Side-chain replacements in a minibinder against an MmcQ/YjbR family protein

The starting design was a helical minibinder of 74 residues, sitting with its second helix against an MmcQ/YjbR family DNA-binding protein from Alphaproteobacteria. All structures and binding outcomes here were computed, and none was measured at the bench.

Target sequence: MTRSEFDAWCAVLPAATHVIQWGGASVWKVGGKIFAICSSWDAGAGERISFKCSDLSYALLVQQDGFAPAPYLARAKWVQMQTSDALGDDDLRSYLAAAHNLVAATLPKRLRAQLRLDAGA

Starting binder: MSYKEELIELLKRIIDESDDDSVLVAAALMIGPVKMGNIIVLESFLDYAERQGDTEPTELYERVKKVVEEYKAQ

A model of the two together, with the target as the first chain:
């Protein structure tokens, strides 16, 4: 999945908002909270996708080839996709949607209702 | 300790101490640009935060602001 395809998918998630920040990072938020990023990070490699995980997803993904804890974010259970072929695009879309749901669930109930986030839950 | 080293230590301390994922992610994304000497990314962070009226994470914002002001005063 390219950065353009990543942005296109995150854009269709409910109430998702986008900023370019941190020296060119594509940063995706729901309710002001970050759920996914595409950036070169400090590795100097091409752009890499990182996203928030559940405890289970984090434990599973960091054991797979082509994944690592996102730099400095292991405690927060973020993973970074090290290669573009570490997941099929449909699986990656599912993990990005799950990241969005995880973060949306942490928002105050009033904000979730205003953003219509309970309709898909 | 150099200006860059002091800021990197600050960012790492914020990462170790914060329970807020947005703070952790912001700090993590800034370490690479700081290592490269790219003060412009710090200025972009401040400008964005002020234009949006959202200076959260407040601790990170204030510490970056101080660093940028000290750099410009040289």
């Amino acid at each position: 999945m390219t950065r353009s395809e990543f942005d296109a998918w995150c854009a269709v998630l409910p109430a998702a908002t986008h900023v370019i920040q941190w020296g060119g990072a594509s940063v995706w938020k729901v309710g002001g909270k970050i759920f996914a990023i595409c950036s070169s990070w400090d590795a100097g490699a091409g752009e890499r996708i990182s996203f928030k995980c559940s405890d289970l997803s984090y434990a599973l993904l960091v054991q797979q080839d082509g994944f690592a804890p996102a730099p400095y974010l292991a405690r927060a259970k973020w993973v970074q996709m090290q290669t573009s072929d570490a997941l099929g695009d449909d699986d990656l879309r599912s993990y990005l949607a799950a990241a969005h749901n995880l973060v949306a669930a942490t928002l105050p109930k009033r904000l979730r209702a205003q953003l219509r986030l309970d309709a898909g839950a | 300790m150099s200006y860059k080293e002091e800021l990197i230590e600050l960012l790492k301390r914020i990462i170790d101490e914060s329970d807020d994922d947005s703070v952790l992610v912001a700090a993590a994304l800034m370490i690479g640009p700081v290592k490269m000497g790219n003060i412009i990314v710090l200025e972009s962070f401040l400008d964005y935060a002020e234009r949006q009226g959202d200076t959260e994470p407040t601790e990170l914002y204030e510490r970056v602001k101080k660093v940028v002001e000290e750099y410009k005063a040289q």

On helix 2, the binder's V25, A26, A28, L29, M30 and I31 covered a nonpolar surface formed by target W22, I34, I37, W41, Y72, L73 and W78, while binder D21 paired with target K52. Helix 1 and the following loop held target R75 through backbone hydrogen bonds and a salt bridge from binder D19. On helix 3, V41 rested against target W22, and Y48 against target V19 and Q21. Each mutant was made from, and compared with, the best design so far, called the baseline. Replacements always refer to the binder.

The first mutant, I31L, was predicted to leave binding about the same. Both side chains at this helix 2 position lay against target Y72, which suggests that the ring accepted either branching pattern. The starting design remained the baseline.

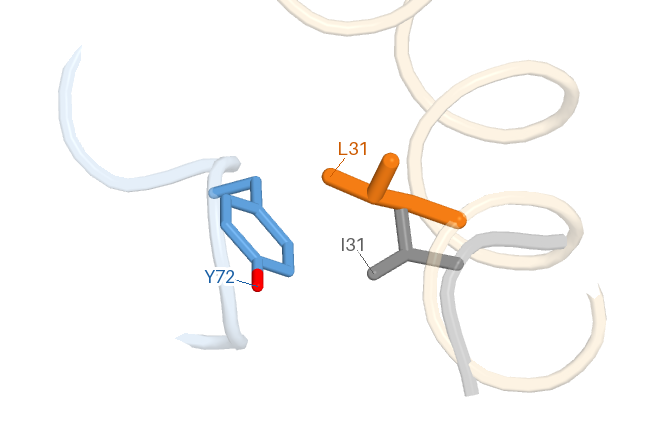
I31L beside target Y72, with the old side chain in gray, the new one in orange and the target in blue. Throughout, dashed lines are the polar contacts of just the one model drawn; the text follows the consensus of the predictions, so the two can differ.

L29R also made no appreciable difference to predicted binding and was set aside. The leucine had touched target W22, I37 and W41. Arginine kept both tryptophans, lost I37, and hydrogen-bonded to target S39 and the backbone of W22 and S40. The polar gains may have been offset by the lost packing or the cost of partly burying a charge.

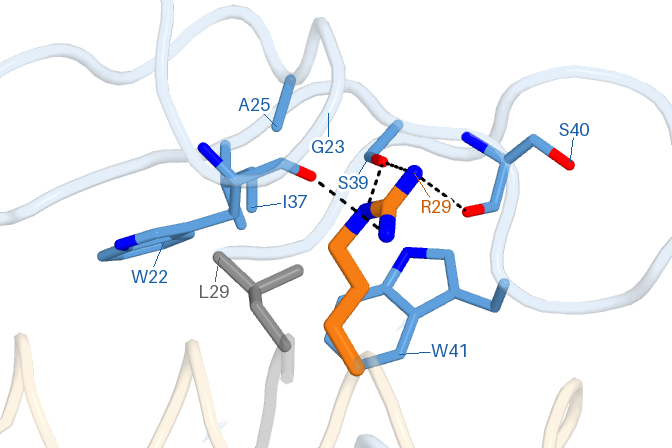
L29R among target W22, I37, S39, S40 and W41.

With L29V, the design was about as likely to bind as before, by the model. The shorter valine still met target W22 and W41 but no longer reached I37, so that contact seemed dispensable here. Leucine stayed.

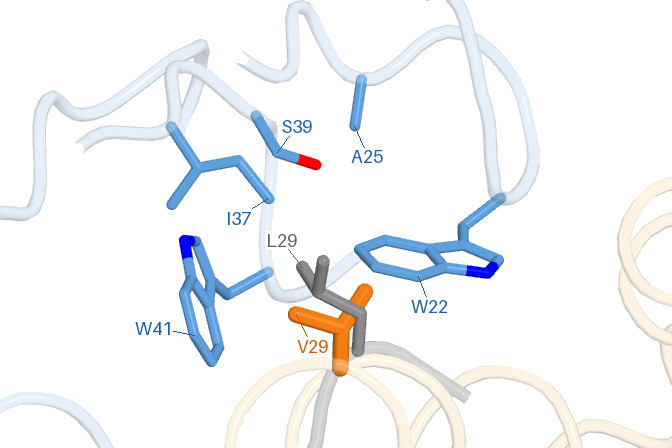
L29V with target W22, I37 and W41.

Together, S22D, L29H and Y48N were predicted to improve binding, and this mutant became the baseline. Near the start of helix 2, the serine had only grazed target G32, K33 and I34, whereas aspartate settled against K33 and I34 and hydrogen-bonded to the I34 backbone. Histidine retained the leucine's contacts and added a hydrogen bond to target S39. On helix 3, asparagine kept target Q21 but gave up V19. A carboxylate is a natural fit beside a lysine and an available backbone amide, but the gain could not be assigned to any single replacement.

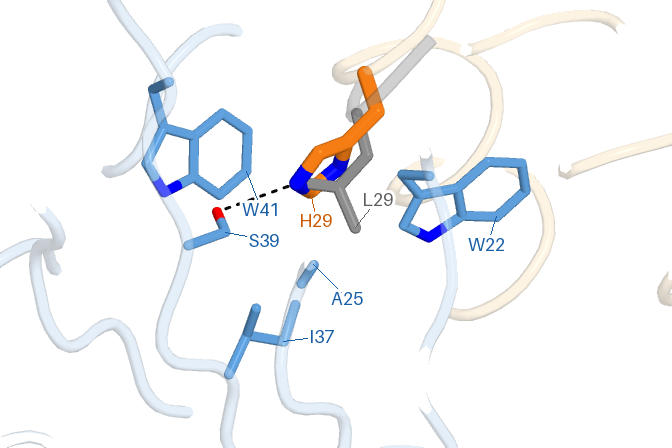
L29H surrounded by target W22, I37, S39 and W41.

The pair Y3A and H29F made the design more likely to bind, by the model, and both were carried forward. Position 3, on helix 1, had no lasting contact with the target as either residue. Phenylalanine traded the histidine's hydrogen bond for broader packing against target W22, A25, I37, S39 and W41, while binder A28 lost touch with W41. A nonpolar ring plausibly suited the tryptophans, although an indirect contribution from Y3A could not be excluded.

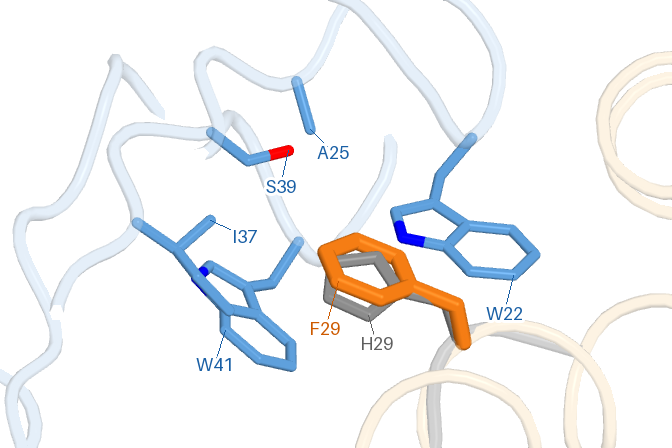
H29F with target W22, A25, I37, S39 and W41.

Combining D22L, A28L and F29W was predicted to impair binding severely. The model could not place this mutant reliably, so only the old contacts offered clues. Leucine at 22 removed the carboxylate that had bonded to the target I34 backbone. The other replacements added bulk where alanine already met target Y72 and L73 and phenylalanine already lay against the tryptophans. Crowding, the lost polar contact or both may have been responsible, and the baseline was kept.

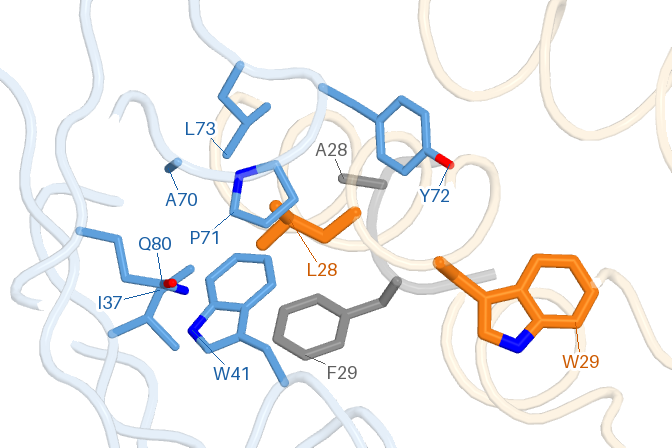
A28L and F29W laid onto the earlier design's pose, near target I37, W41, Y72 and L73.

A mutant carrying D16R and L24F was far less likely to bind, by the model, and was dropped. Position 16, at the end of helix 1, kept its backbone hydrogen bond to target R75. On helix 2, phenylalanine pressed against target L73, R75 and A76, which the leucine had only skimmed, but binder D19 lost its salt bridge to R75. The ring may have disturbed R75, or the new positive charge may have repelled it.

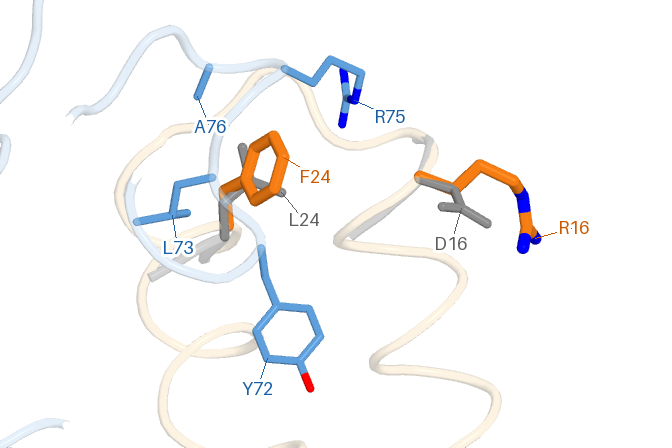
L24F and D16R near target Y72, L73, R75 and A76.

D16S alone left predicted binding essentially unchanged and was not adopted. The hydrogen bond to target R75 survived, as expected for one made through the backbone. The negative charge at 16 thus appeared unnecessary, and its loss alone was unlikely to explain the previous mutant.

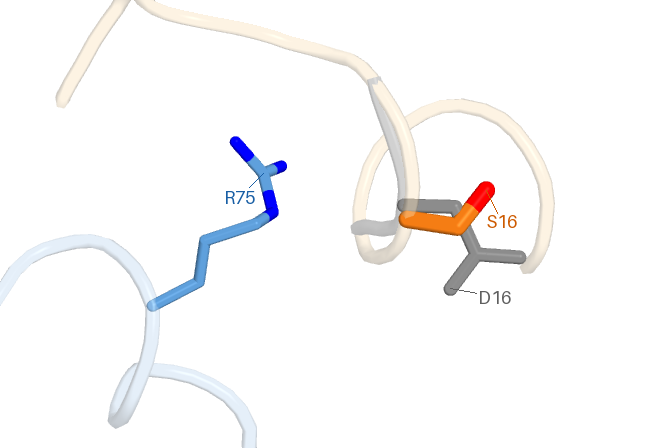
D16S next to target R75.

D21E was predicted to impair binding, so aspartate stayed at the start of helix 2. Glutamate preserved both the salt bridge to target K52 and the hydrogen bond to target W78, and also lay against K52. Elsewhere, binder L24 gained contact with target L73 while binder V25 lost target I37. Accommodating the extra methylene may have shifted the helix, though the contacts gave no clear explanation.

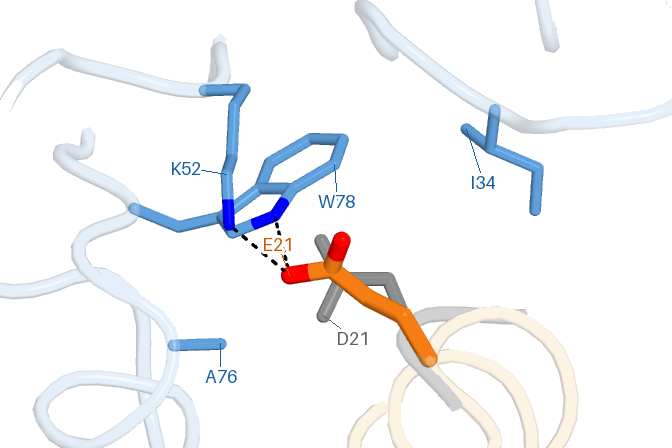
D21E with target I34, K52, A76 and W78.

For I15D, E17Y and D22E together, the model made binding much less likely, and none was retained. No dependable bound arrangement emerged. Binder I15, on helix 1, had leaned on target Y72, a role for which a charged aspartate is poorly suited, while its neighbor E17 had scarcely reached target R75. Lengthening the acid at 22 might also have spoiled its bond to the target I34 backbone, but these effects could not be separated.

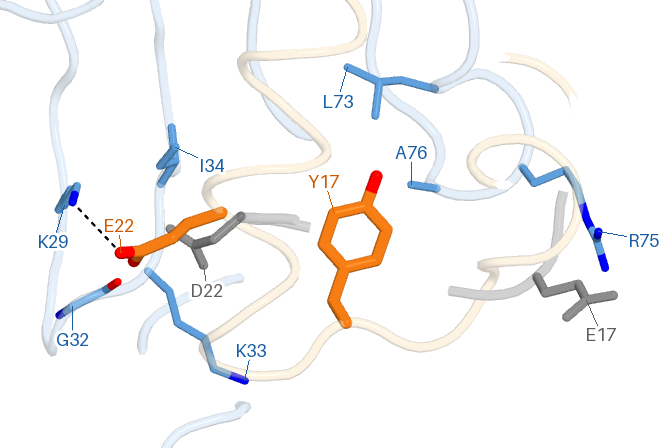
D22E and E17Y with target K29, K33, I34 and R75.

On its own, D22H was predicted to impair binding. Aspartate had nestled against target K33 and I34 and bonded to the I34 backbone, whereas histidine made only glancing contact with target K29 and I34. This isolated replacement suggested that a small acid suited this lysine-bearing edge of the site, and D22 was kept.

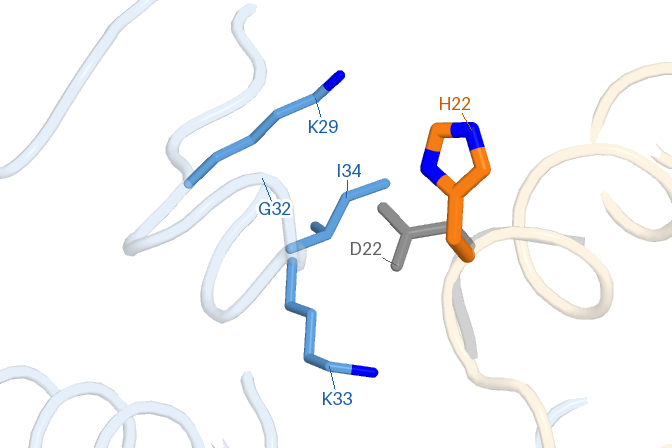
D22H beside target K29, G32, K33 and I34.

The combination of D16W, D21I and V41F left the design far less likely to bind, by the model, and was discarded. Its position on the target was too uncertain to read contacts from. Isoleucine could not have reproduced the aspartate's polar bonds to target K52 and W78, and phenylalanine may have been too large where valine had met target W22. The part played by tryptophan at 16 was unknown.

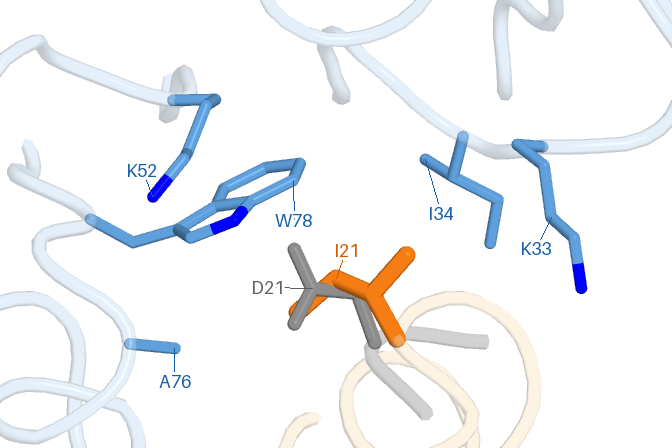
D21I near target K52, A76 and W78.

Pairing D22H with N48L was predicted to impair binding, leaving the baseline in place. Histidine again only brushed target K29 and I34. Leucine on helix 3 kept target Q21 and regained V19, which the original tyrosine had touched, but that added nonpolar contact apparently could not make up for losing the aspartate.

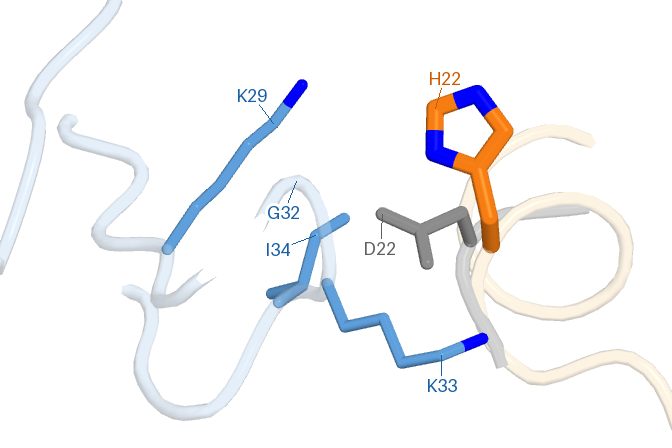
D22H in the double mutant, with target K29, G32, K33 and I34.

F29K was predicted to improve binding and gave the new baseline. The binder's lysine kept the ring's contacts with target W22 and W41, gave up A25 and I37, and hydrogen-bonded to target S39 and the backbone of S40. Binder V25 also lost target I37. A likely reading is that the lysine's methylenes lay along the tryptophans while its amine reached polar partners. Arginine had made similar bonds without a predicted gain, albeit in the starting design, so side-chain shape or the surrounding sequence probably mattered too.

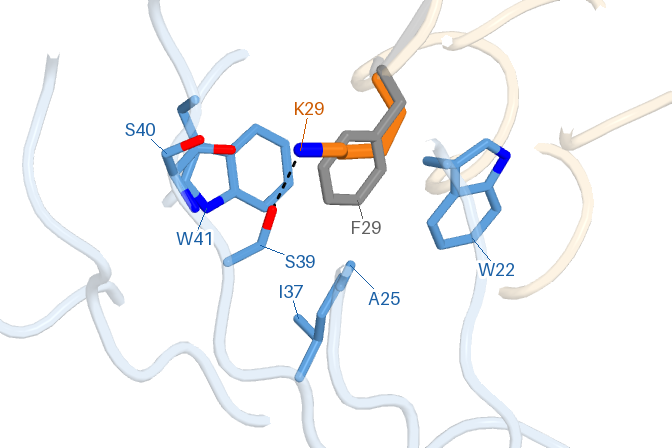
F29K among target W22, I37, S39, S40 and W41.

With I40N, V41S and P57R, binding became much less likely, by the model, and the mutant was rejected. On helix 3, I40 had lightly touched target G23 and V41 had rested on target W22, and neither new residue held a lasting contact. Loop position 57 had none before or after. Binder S44 also lost its packing and hydrogen bond with W22, and binder D22 lost a salt bridge to target K29. Making helix 3 more polar may have loosened that flank, although an effect of losing the proline remained possible.

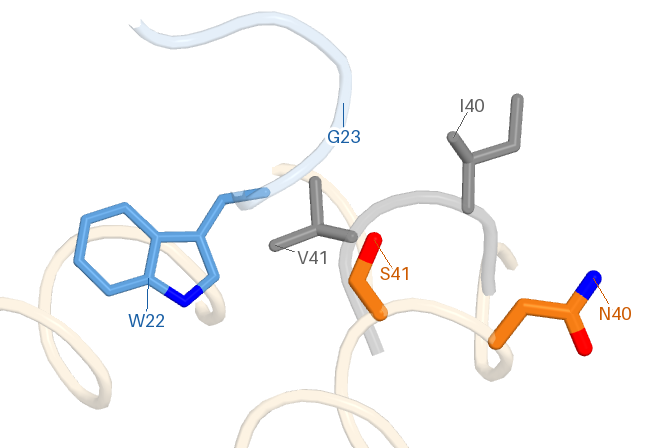
V41S and I40N beside target W22 and G23.

A28I with V41I was predicted to impair binding greatly, and neither was kept. The model found no trustworthy placement for the mutant. Alanine had fitted against target Y72 and L73, and valine against target W22, so larger side chains may have held the surfaces apart. The size increase was greater at 28, but neither replacement was tested alone.

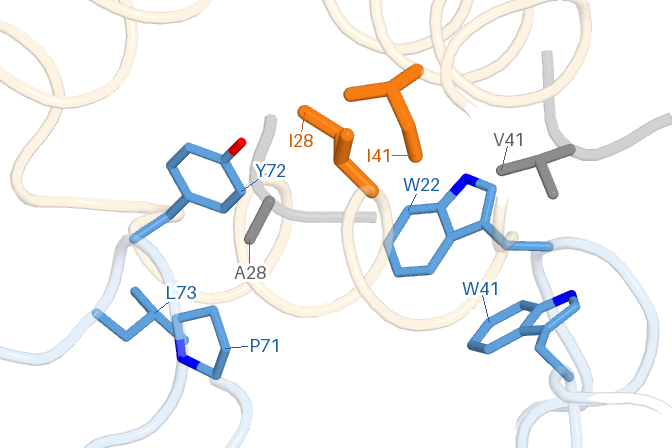
A28I and V41I with target W22, W41, Y72 and L73.

The best design overall was the baseline reached with F29K, which differed from the start by Y3A, S22D, L29K and Y48N. By the model, it was far more likely to bind than the starting design, and its interface was predicted with confidence.

Final binder: MSAKEELIELLKRIIDESDDDDVLVAAAKMIGPVKMGNIIVLESFLDNAERQGDTEPTELYERVKKVVEEYKAQ

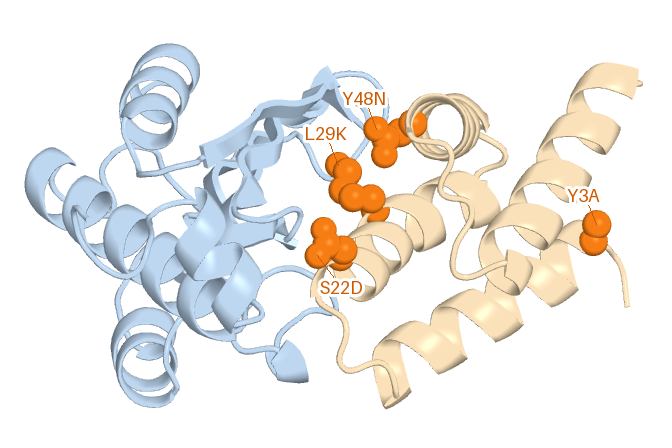
The whole final complex, with the target in pale blue, the binder in pale orange and the side chains that differ from the start as orange spheres.

For this target, the predictions favored a binder with short acids leading into a closely fitting helix 2. Binder D19, D20, D21 and D22 paired with target R75, K33, K52 and K29, respectively, and aspartate was preferred to glutamate at 21 and to histidine at 22. Nonpolar binder residues covered the middle of the site, with V25 on target I34, L73 and W78, and I15, A28 and I31 on target Y72. Binder position 29 accepted varied side chains but did best with lysine, which combined tryptophan packing with hydrogen bonds. Target W22 was enclosed by binder A26, K29, V41, S44 and F45. Serine at binder position 16 and leucine at 31 were tolerated.

The predictions argued most directly against replacing binder D21 or D22. Less certainly, because the evidence came from combined replacements, they also disfavored extra bulk at binder 28, a larger or polar residue at 41, an acid at 15, and added bulk or positive charge around target R75.